# Mutating a minibinder against a DUF5680 domain-containing protein

The target was a DUF5680 domain-containing protein from an Anaerolineae bacterium.

Target sequence: MDLRELERFIILAREHTCLGRSRRLPPERPGAVEIVYREGSLSYRDSYFGQNRLIGQEVVRRAGTVVWGMNYLILIHDLPLAGEELAAFLQRAQLARYRERRLLGPHLFQERNLRYEDRNQGDLAFFQGETQVFYQQEELFRMHYCGGLVR

Starting binder sequence: GYYEQITAYTLLKLAKRGKNSKDIESVKERMKRIMSAFPAEFRELYKELMSAKSADEIIEAIKRFREKLQRGQ

The predicted pose of the binder on its target:
Amino acid sequence: MDLRELERFIILAREHTCLGRSRRLPPERPGAVEIVYREGSLSYRDSYFGQNRLIGQEVVRRAGTVVWGMNYLILIHDLPLAGEELAAFLQRAQLARYRERRLLGPHLFQERNLRYEDRNQGDLAFFQGETQVFYQQEELFRMHYCGGLVR
Amino acid sequence: GYYEQITAYTLLKLAKRGKNSKDIESVKERMKRIMSAFPAEFRELYKELMSAKSADEIIEAIKRFREKLQRGQ
């Protein structure tokens, strides 16, 4: 599987997750929330624990064999009233990137007092990065991530 | 994935802040808007919240939803 095909599938899967079109499954790990998306022989699974501090993992399989993954750690800060739109803002910010058909590279998205910043190094085969959301100068959300090909 | 957790947390924070609100229907309208970003995930919670008659009923419904979400149900 080439990296362009992999990237297209991950974008498609993440778009479905952002739009609430992914299927939630009974978890294989007690206490996890797990969501799956399938297209032909490709499957994407997002699995995480926690509520305001989350640790999770995305895994792509091709014909049952794991080919790619990404680990992540999220902190959701105590939200002020002005931060009540965090989830919808995150959705819009991330969909804007996916509609440009890319997963990596720097991404800045701003609406009024909310600012989304994403920075990363590497490529789809081996990468790391972080995402932050600010209300004015106050951090509301932070994610650290790393991932790549699995052989 | 985690959008559901952010949304559920936001709803709980809004419900607790609005506990002494003079206008529960205004709180419900704001919750409706927040949930509309993820309509399939929140379909059942939406029905409970729109029929709730007190802030305490709203808080308990959101707590039950968060517990179910944590169990993967």

All structures and outcomes here were predicted by computer, and none was tested in the laboratory.

## 1. E4R

The first candidate reversed the charge of the binder's E4, which formed a salt bridge from helix 1 to the target's R24. The predicted effect was neutral, and the starting design remained the parent, the design on which the next mutation was made. The new arginine lay near the like charge of R24. Elsewhere, binder Q5 gained a hydrogen bond to target Y48 and binder L69 lost its packing, so gains may have offset losses.

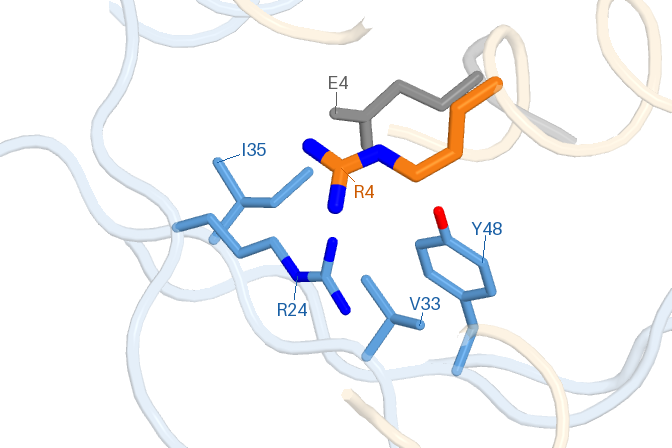
E4R, with the old side chain in gray, the new one in orange, and target residues R24, V33, I35 and Y48 in blue. Each close-up shows one of several predicted models, with close polar atoms joined by dashes; the text goes by what most predictions agree on, which may be fewer bonds.

## 2. F38M

F38, in a binder loop, rested against the target's A87 and Q91. Methionine here made little computed difference and was not kept. It held on to A87 alone, while contacts elsewhere were both made and broken, suggesting that the aromatic ring was dispensable.

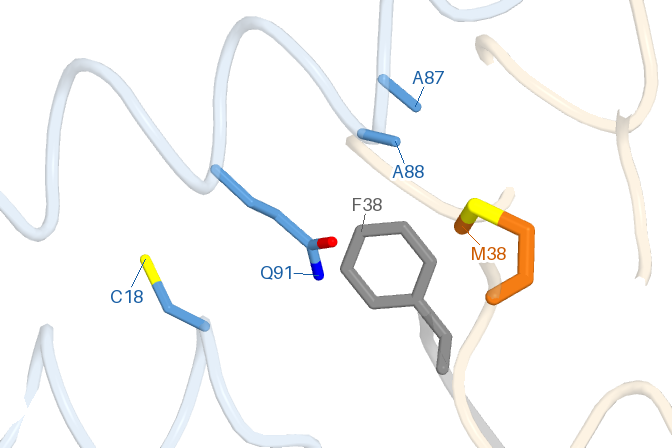
F38M beside target residues C18, A87, A88 and Q91.

## 3. L69F

In the binder's helix 4, L69 lay against the target's R24 and V33. Its mutation to phenylalanine was computed to be unfavorable, so the parent stood. The candidate could not be placed reliably on the target, leaving no contacts to interpret. A broad, rigid ring may have fitted this spot poorly.

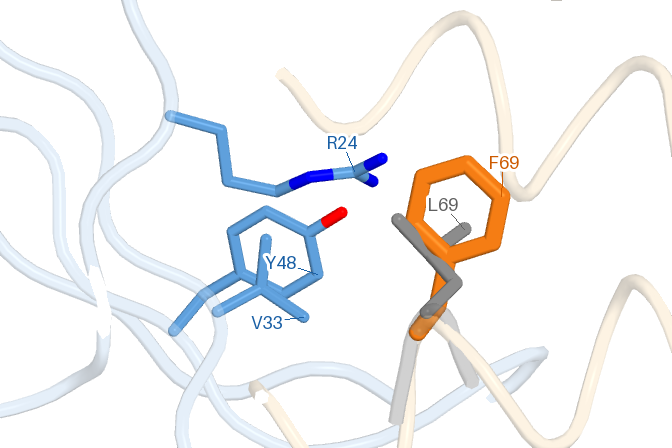
L69F with target residues R24, V33 and Y48.

## 4. Y2M and Y3H

Two tyrosines at the start of the binder's helix 1 changed together. Y2 had contacted target Y72, I74 and F141, Y3 had contacted target C18, L90 and Q91, and both had hydrogen-bonded to target Q94. The predicted effect was negative, and the pair was discarded. No trustworthy binding arrangement emerged. Poorer coverage of this largely hydrophobic surface was a plausible cause, though neither mutation was tested alone.

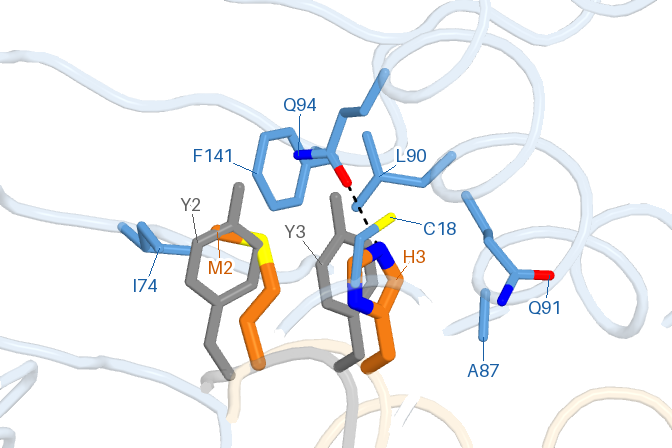
Y2M and Y3H among target residues C18, I74, L90, Q91, Q94 and F141.

## 5. G1S and E41D

Both mutations fell in binder loops, where G1 made a backbone hydrogen bond to the target's Y48 and E41 leaned on the target's G20. Together they were predicted to stabilize the complex, and this candidate became the parent.

Serine preserved the backbone bond, while the shorter aspartate only grazed G20. Binder A37 now met target A88, and binder R66 hydrogen-bonded to target Q51, although other contacts were lost. The benefit may have been indirect and could not be assigned to either mutation.

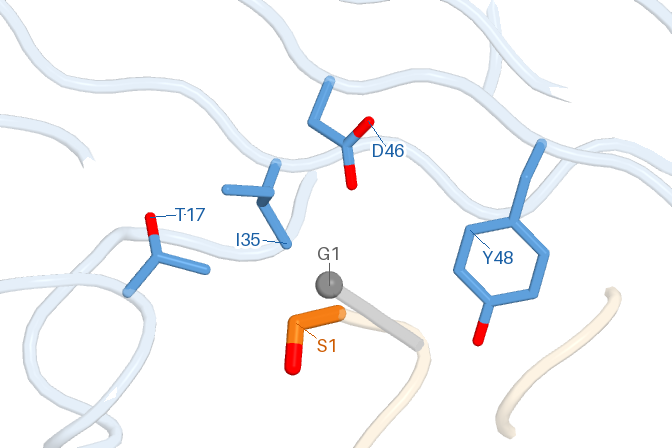
G1S near target residues T17, I35, D46 and Y48.

## 6. T10R and D41N

The binder's T10, in helix 1, sat against target E84, and its D41 had only marginal contact with target G20. Introducing arginine and asparagine was computed to be unfavorable, and neither was retained.

The arginine hydrogen-bonded to the backbone of target P80 and G83 and lay along L81, but formed no salt bridge with E84. The asparagine stayed marginal. The added bonds thus brought no predicted benefit, and the contacts did not explain why.

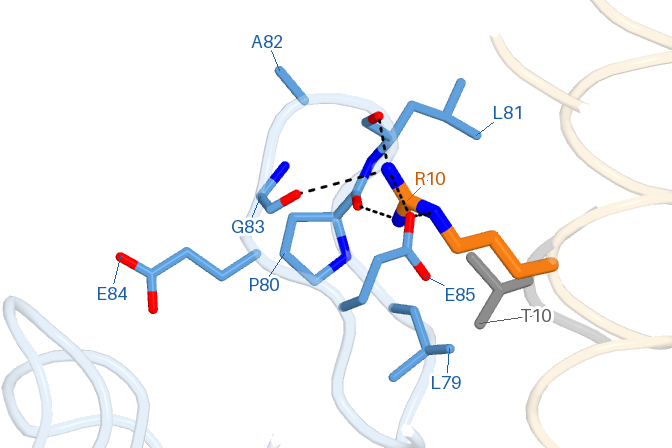
T10R alongside target residues P80, L81, G83 and E84.

## 7. Y3L

This time the binder's Y3 changed alone. It had been nestled against target C18, L90 and Q91, with a hydrogen bond to Q94. Leucine had a positive predicted effect and was carried forward.

It kept all three packing partners and gave up the hydrogen bond. Farther along the helix, binder Q5 bonded to the backbone of target G50, and binder Y9 to target N52. Hydrophobic fit therefore seemed to matter more at position 3 than the tyrosine hydroxyl did.

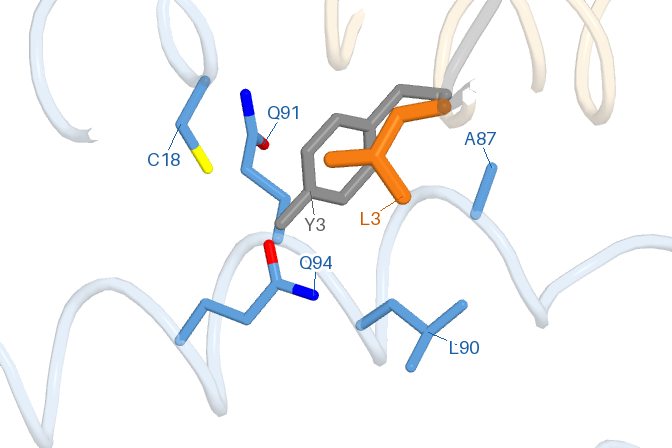
Y3L amid target residues C18, A87, L90, Q91 and Q94.

## 8. A37F

The binder's loop residue A37 touched target A88 and hydrogen-bonded through its backbone to target Q91. Phenylalanine here was predicted to destabilize the complex and was dropped. Contact with A88 survived, but the backbone bond disappeared, as did the bond from binder Y9 to target N52. The bulky ring may have pushed the loop out of position.

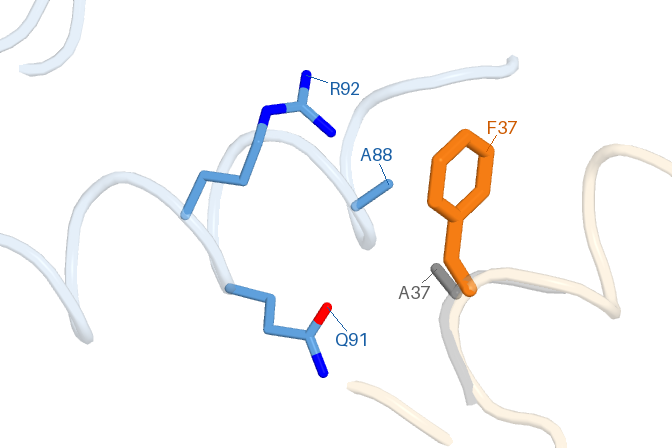
A37F next to target residues A88, Q91 and R92.

## 9. L69H

In the current parent, binder L69 leaned only on the target's R24. The predicted effect of histidine was negative, so leucine stayed. Histidine still reached R24, but the backbone hydrogen bond from binder Q73 to that arginine was lost. As with phenylalanine, a rigid ring may have been an awkward shape here.

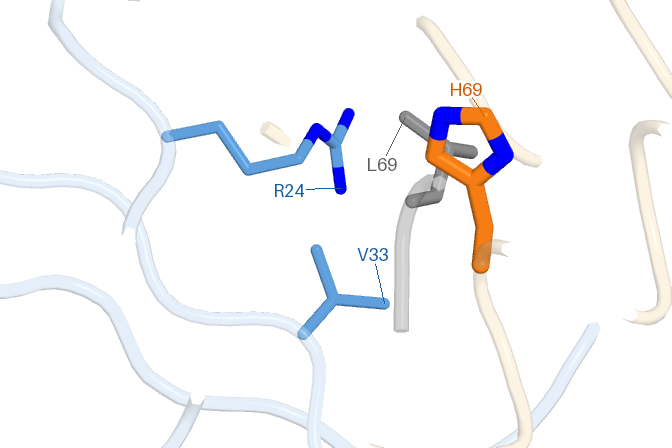
L69H facing target residues R24 and V33.

## 10. L69M

The same binder leucine, still against target R24, was next replaced with methionine. This mutation was computed to be favorable and gave a new parent. Methionine spanned both R24 and V33 of the target, while binder S1 and D41 settled against target T17 and G20, respectively. A flexible, unbranched hydrophobic chain probably followed this surface better than leucine or either ring.

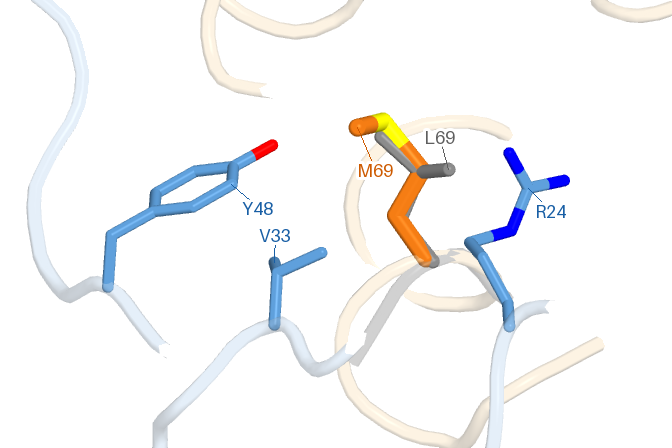
L69M with target residues R24, V33 and Y48.

## 11. Q70N and G72K

Near the binder's C-terminus, Q70 in helix 4 hydrogen-bonded to the backbone of target G31, and G72 in the tail skimmed target R24, L25 and P26. The double mutation was predicted to destabilize the complex greatly and was rejected.

The shorter asparagine lost the bond, the lysine made only glancing contacts, and binder M69 came away from target R24. Glycine allows backbone shapes that other residues resist, so replacing it may have distorted the tail, but the lost bond could also have been responsible.

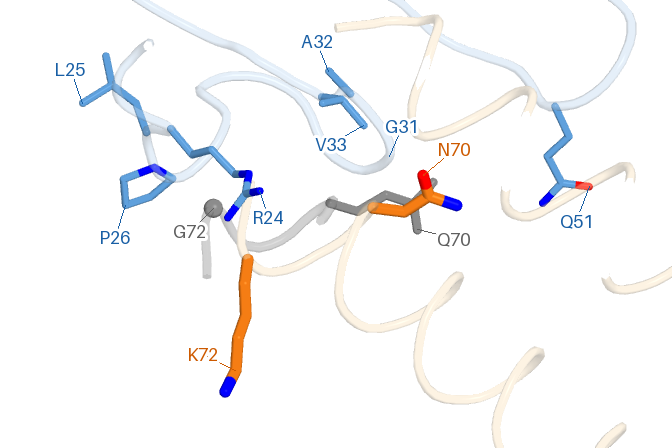
G72K and Q70N near target residues R24, L25, P26, G31 and V33.

## 12. R33A and A37K

Binder R33, in helix 2, formed a salt bridge with target E84, while binder A37 met target A88 and Q91. With alanine and lysine in their places, the predicted effect was negative, and the parent was unchanged. Alanine had no lasting contact, and lysine kept A88 but lost the backbone bond to Q91, as phenylalanine had. Either missing polar interaction could have been costly.

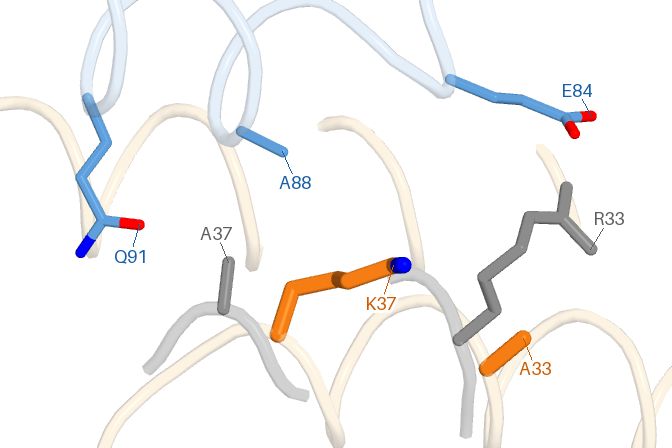
A37K and R33A with target residues E84, A88 and Q91.

## 13. Q5M and G72V

The binder's Q5, in helix 1, fitted among target Y48, G50, Q51 and L54 and hydrogen-bonded to the G50 backbone. It was mutated along with binder G72, which brushed target R24 through P26. The combination was computed to be strongly unfavorable and was abandoned.

Methionine, lacking glutamine's amide, lost the bond and retained only Y48 and Q51. Valine scarcely reached target G31, and binder M69 and Q73 both let go of target R24. This second large setback involving G72 cast suspicion on replacing the glycine, without isolating it as the cause.

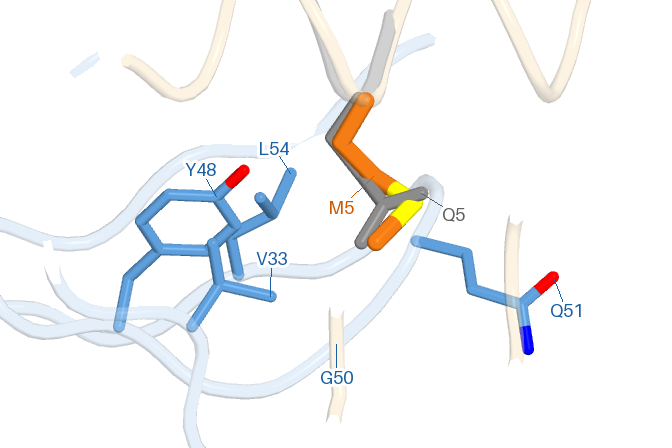
Q5M among target residues V33, Y48, G50, Q51 and L54.

## 14. T7A and A37P

T7, in the binder's helix 1, lightly touched target A87, and binder A37 still had its contact with target A88 and backbone bond to Q91. Alanine and proline at these positions were predicted to stabilize the complex, and both entered the parent.

The alanine remained peripheral. Unlike phenylalanine and lysine, proline preserved both interactions at position 37. Its compact ring may have steadied the loop in a suitable shape, although T7A could also have contributed.

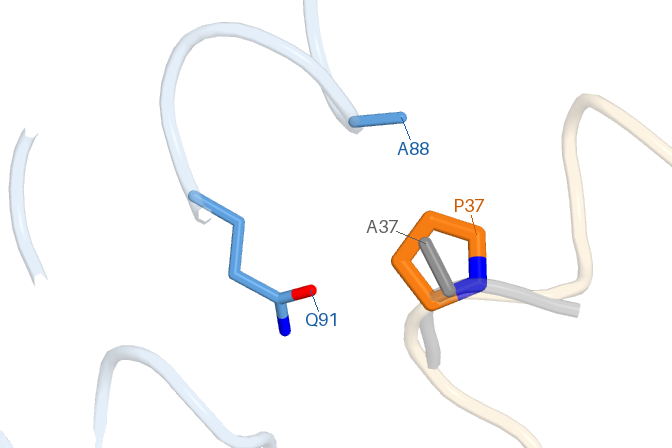
A37P beside target residues A88 and Q91.

## 15. Y9W, R17I, R30L and D41E

In helix 1, binder Y9 contacted target Q51 and N52, and binder R17 paired with target D78. Binder R30 in helix 2 paired with target E84, and binder D41 lay on target G20. Mutating all four had a negative predicted effect, and none of the changes was kept.

Tryptophan reached target N52 and I76, and glutamate formed a salt bridge with target R24. Isoleucine and leucine, however, made little or no contact. Removing two positive charges opposite an acidic patch probably outweighed any gains.

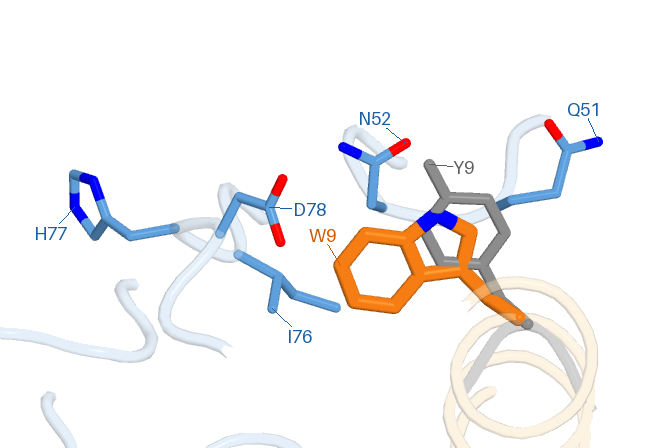
Y9W near target residues Q51, N52, I76 and D78.

## 16. S1M and R66Q

The binder's S1 touched target T17 and made a backbone bond to Y48, while its R66, in helix 4, both lay against and hydrogen-bonded to target Q51. The two mutations were computed to be roughly neutral, so the parent remained. Methionine added contact with target C18, and glutamine kept the bond to Q51 without the packing. These small changes may have cancelled out or mattered little.

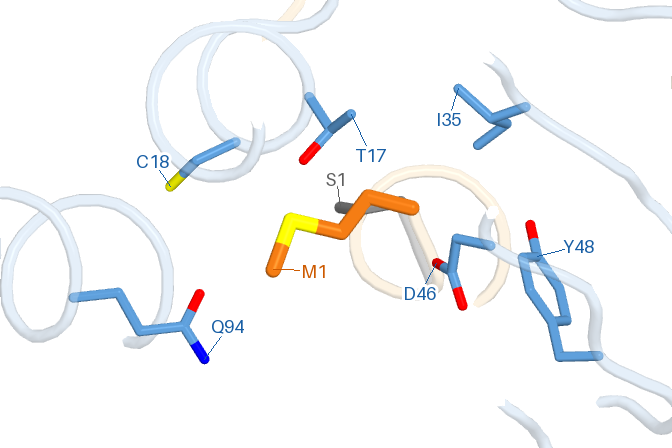
S1M with target residues T17, C18, D46 and Y48.

## 17. G18N, F42M, R66Q and Q70K

Neither G18 in the binder's helix 1 nor F42 in a binder loop had a consistent target partner. In helix 4, R66 engaged target Q51, and Q70 hovered at the edge of target P27, G31, A32 and V33. The predicted effect of the four mutations was positive, making this candidate the parent.

The new residues at 18 and 42 still lacked partners, glutamine bonded to Q51, and lysine remained peripheral. Binder D41 gained a salt bridge with target R24, but binder S1 and Q5 lost hydrogen bonds. These mixed changes offered no clear explanation and singled out no mutation.

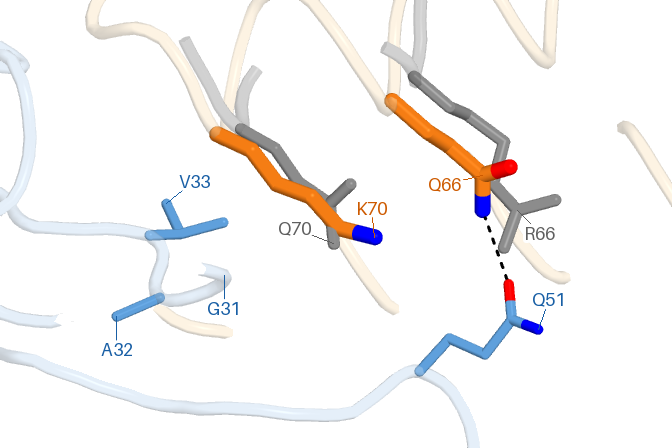
Q70K and R66Q alongside target residues G31, A32, V33 and Q51.

## 18. F65D

F65, in the binder's helix 4, made only faint contact with the target's R24. Aspartate was predicted to destabilize the complex and was not adopted. Despite its complementary charge, it found no stable partner, and the salt bridge from binder D41 to R24 disappeared. The phenylalanine may have supported the binder's own fold, a role that a small charged residue would fill poorly.

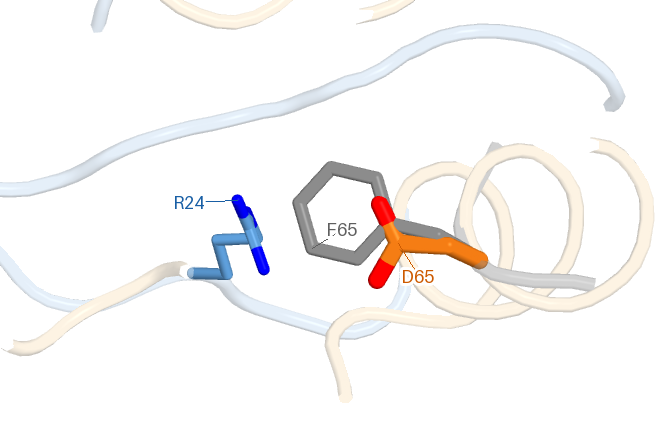
F65D and target residue R24.

## 19. L14E and R30Q

Both binder positions faced the target's E84: L14 grazed it from helix 1, and R30 formed a salt bridge from helix 2. The pair of mutations was computed to be unfavorable, leaving the parent in place.

Glutamate put a like charge near E84, and glutamine offered only a hydrogen bond. Binder R33 picked up a salt bridge to E84, but binder R17 lost target D78 and P80. Making this face more negative probably worked against the acidic surface opposite.

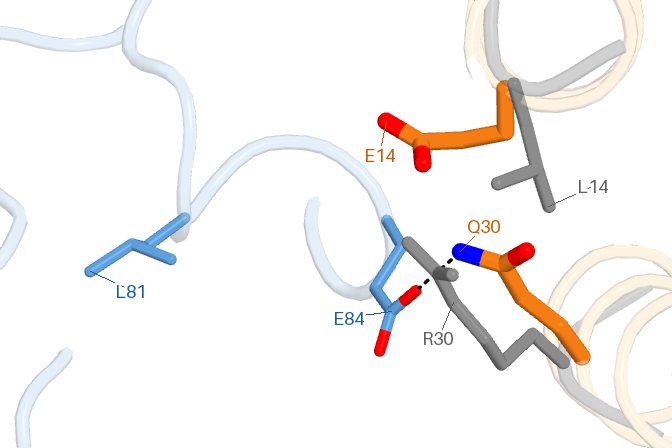
R30Q and L14E near target residues L81 and E84.

## The resulting design and its lessons

Candidate 17 was the best overall. It carried G1S, Y3L, T7A, G18N, A37P, E41D, F42M, R66Q, L69M and Q70K, which together were computed to be far more favorable than the start, with a confidently modelled interface.

Final binder sequence: SYLEQIAAYTLLKLAKRNKNSKDIESVKERMKRIMSPFPADMRELYKELMSAKSADEIIEAIKRFQEKMKRGQ

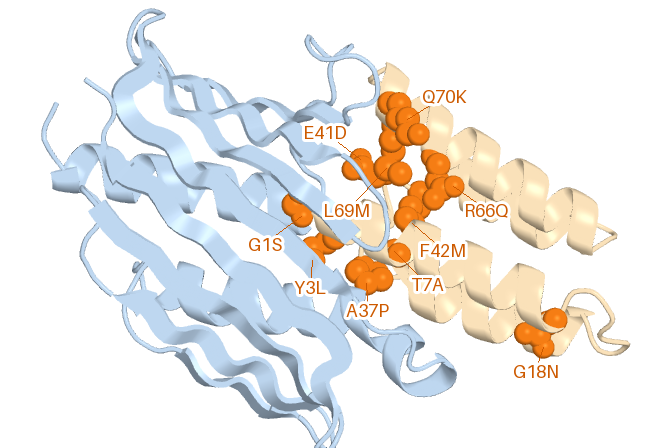
The final complex, with the target in pale blue, the binder in pale orange and side chains that differ from the start as orange spheres.

The predictions favored a binder anchored by hydrophobic residues on helix 1: aromatic Y2 against target Y72, I74 and F141, leucine at position 3 against target C18 and L90, and I6 against target I76 and L86. Beside them, binder Q5 and Y9 covered target Y48, Q51 and N52. Complementary charges bordered this core, with binder K13, R17 and R30 meeting target D78 and E84, and binder E4 and D41 meeting target R24, although position 4 tolerated reversal.

Elsewhere on the binder, the predictions favored flexible methionine at 69 and a compact residue at 37 that preserved the backbone bond to target Q91. They argued against rings at 69, bulky side chains at 37 and aspartate at 65. Less certainly, since these mutations came in combinations, they also argued against replacing G72 or making the face opposite the target's D78 and E84 less positive.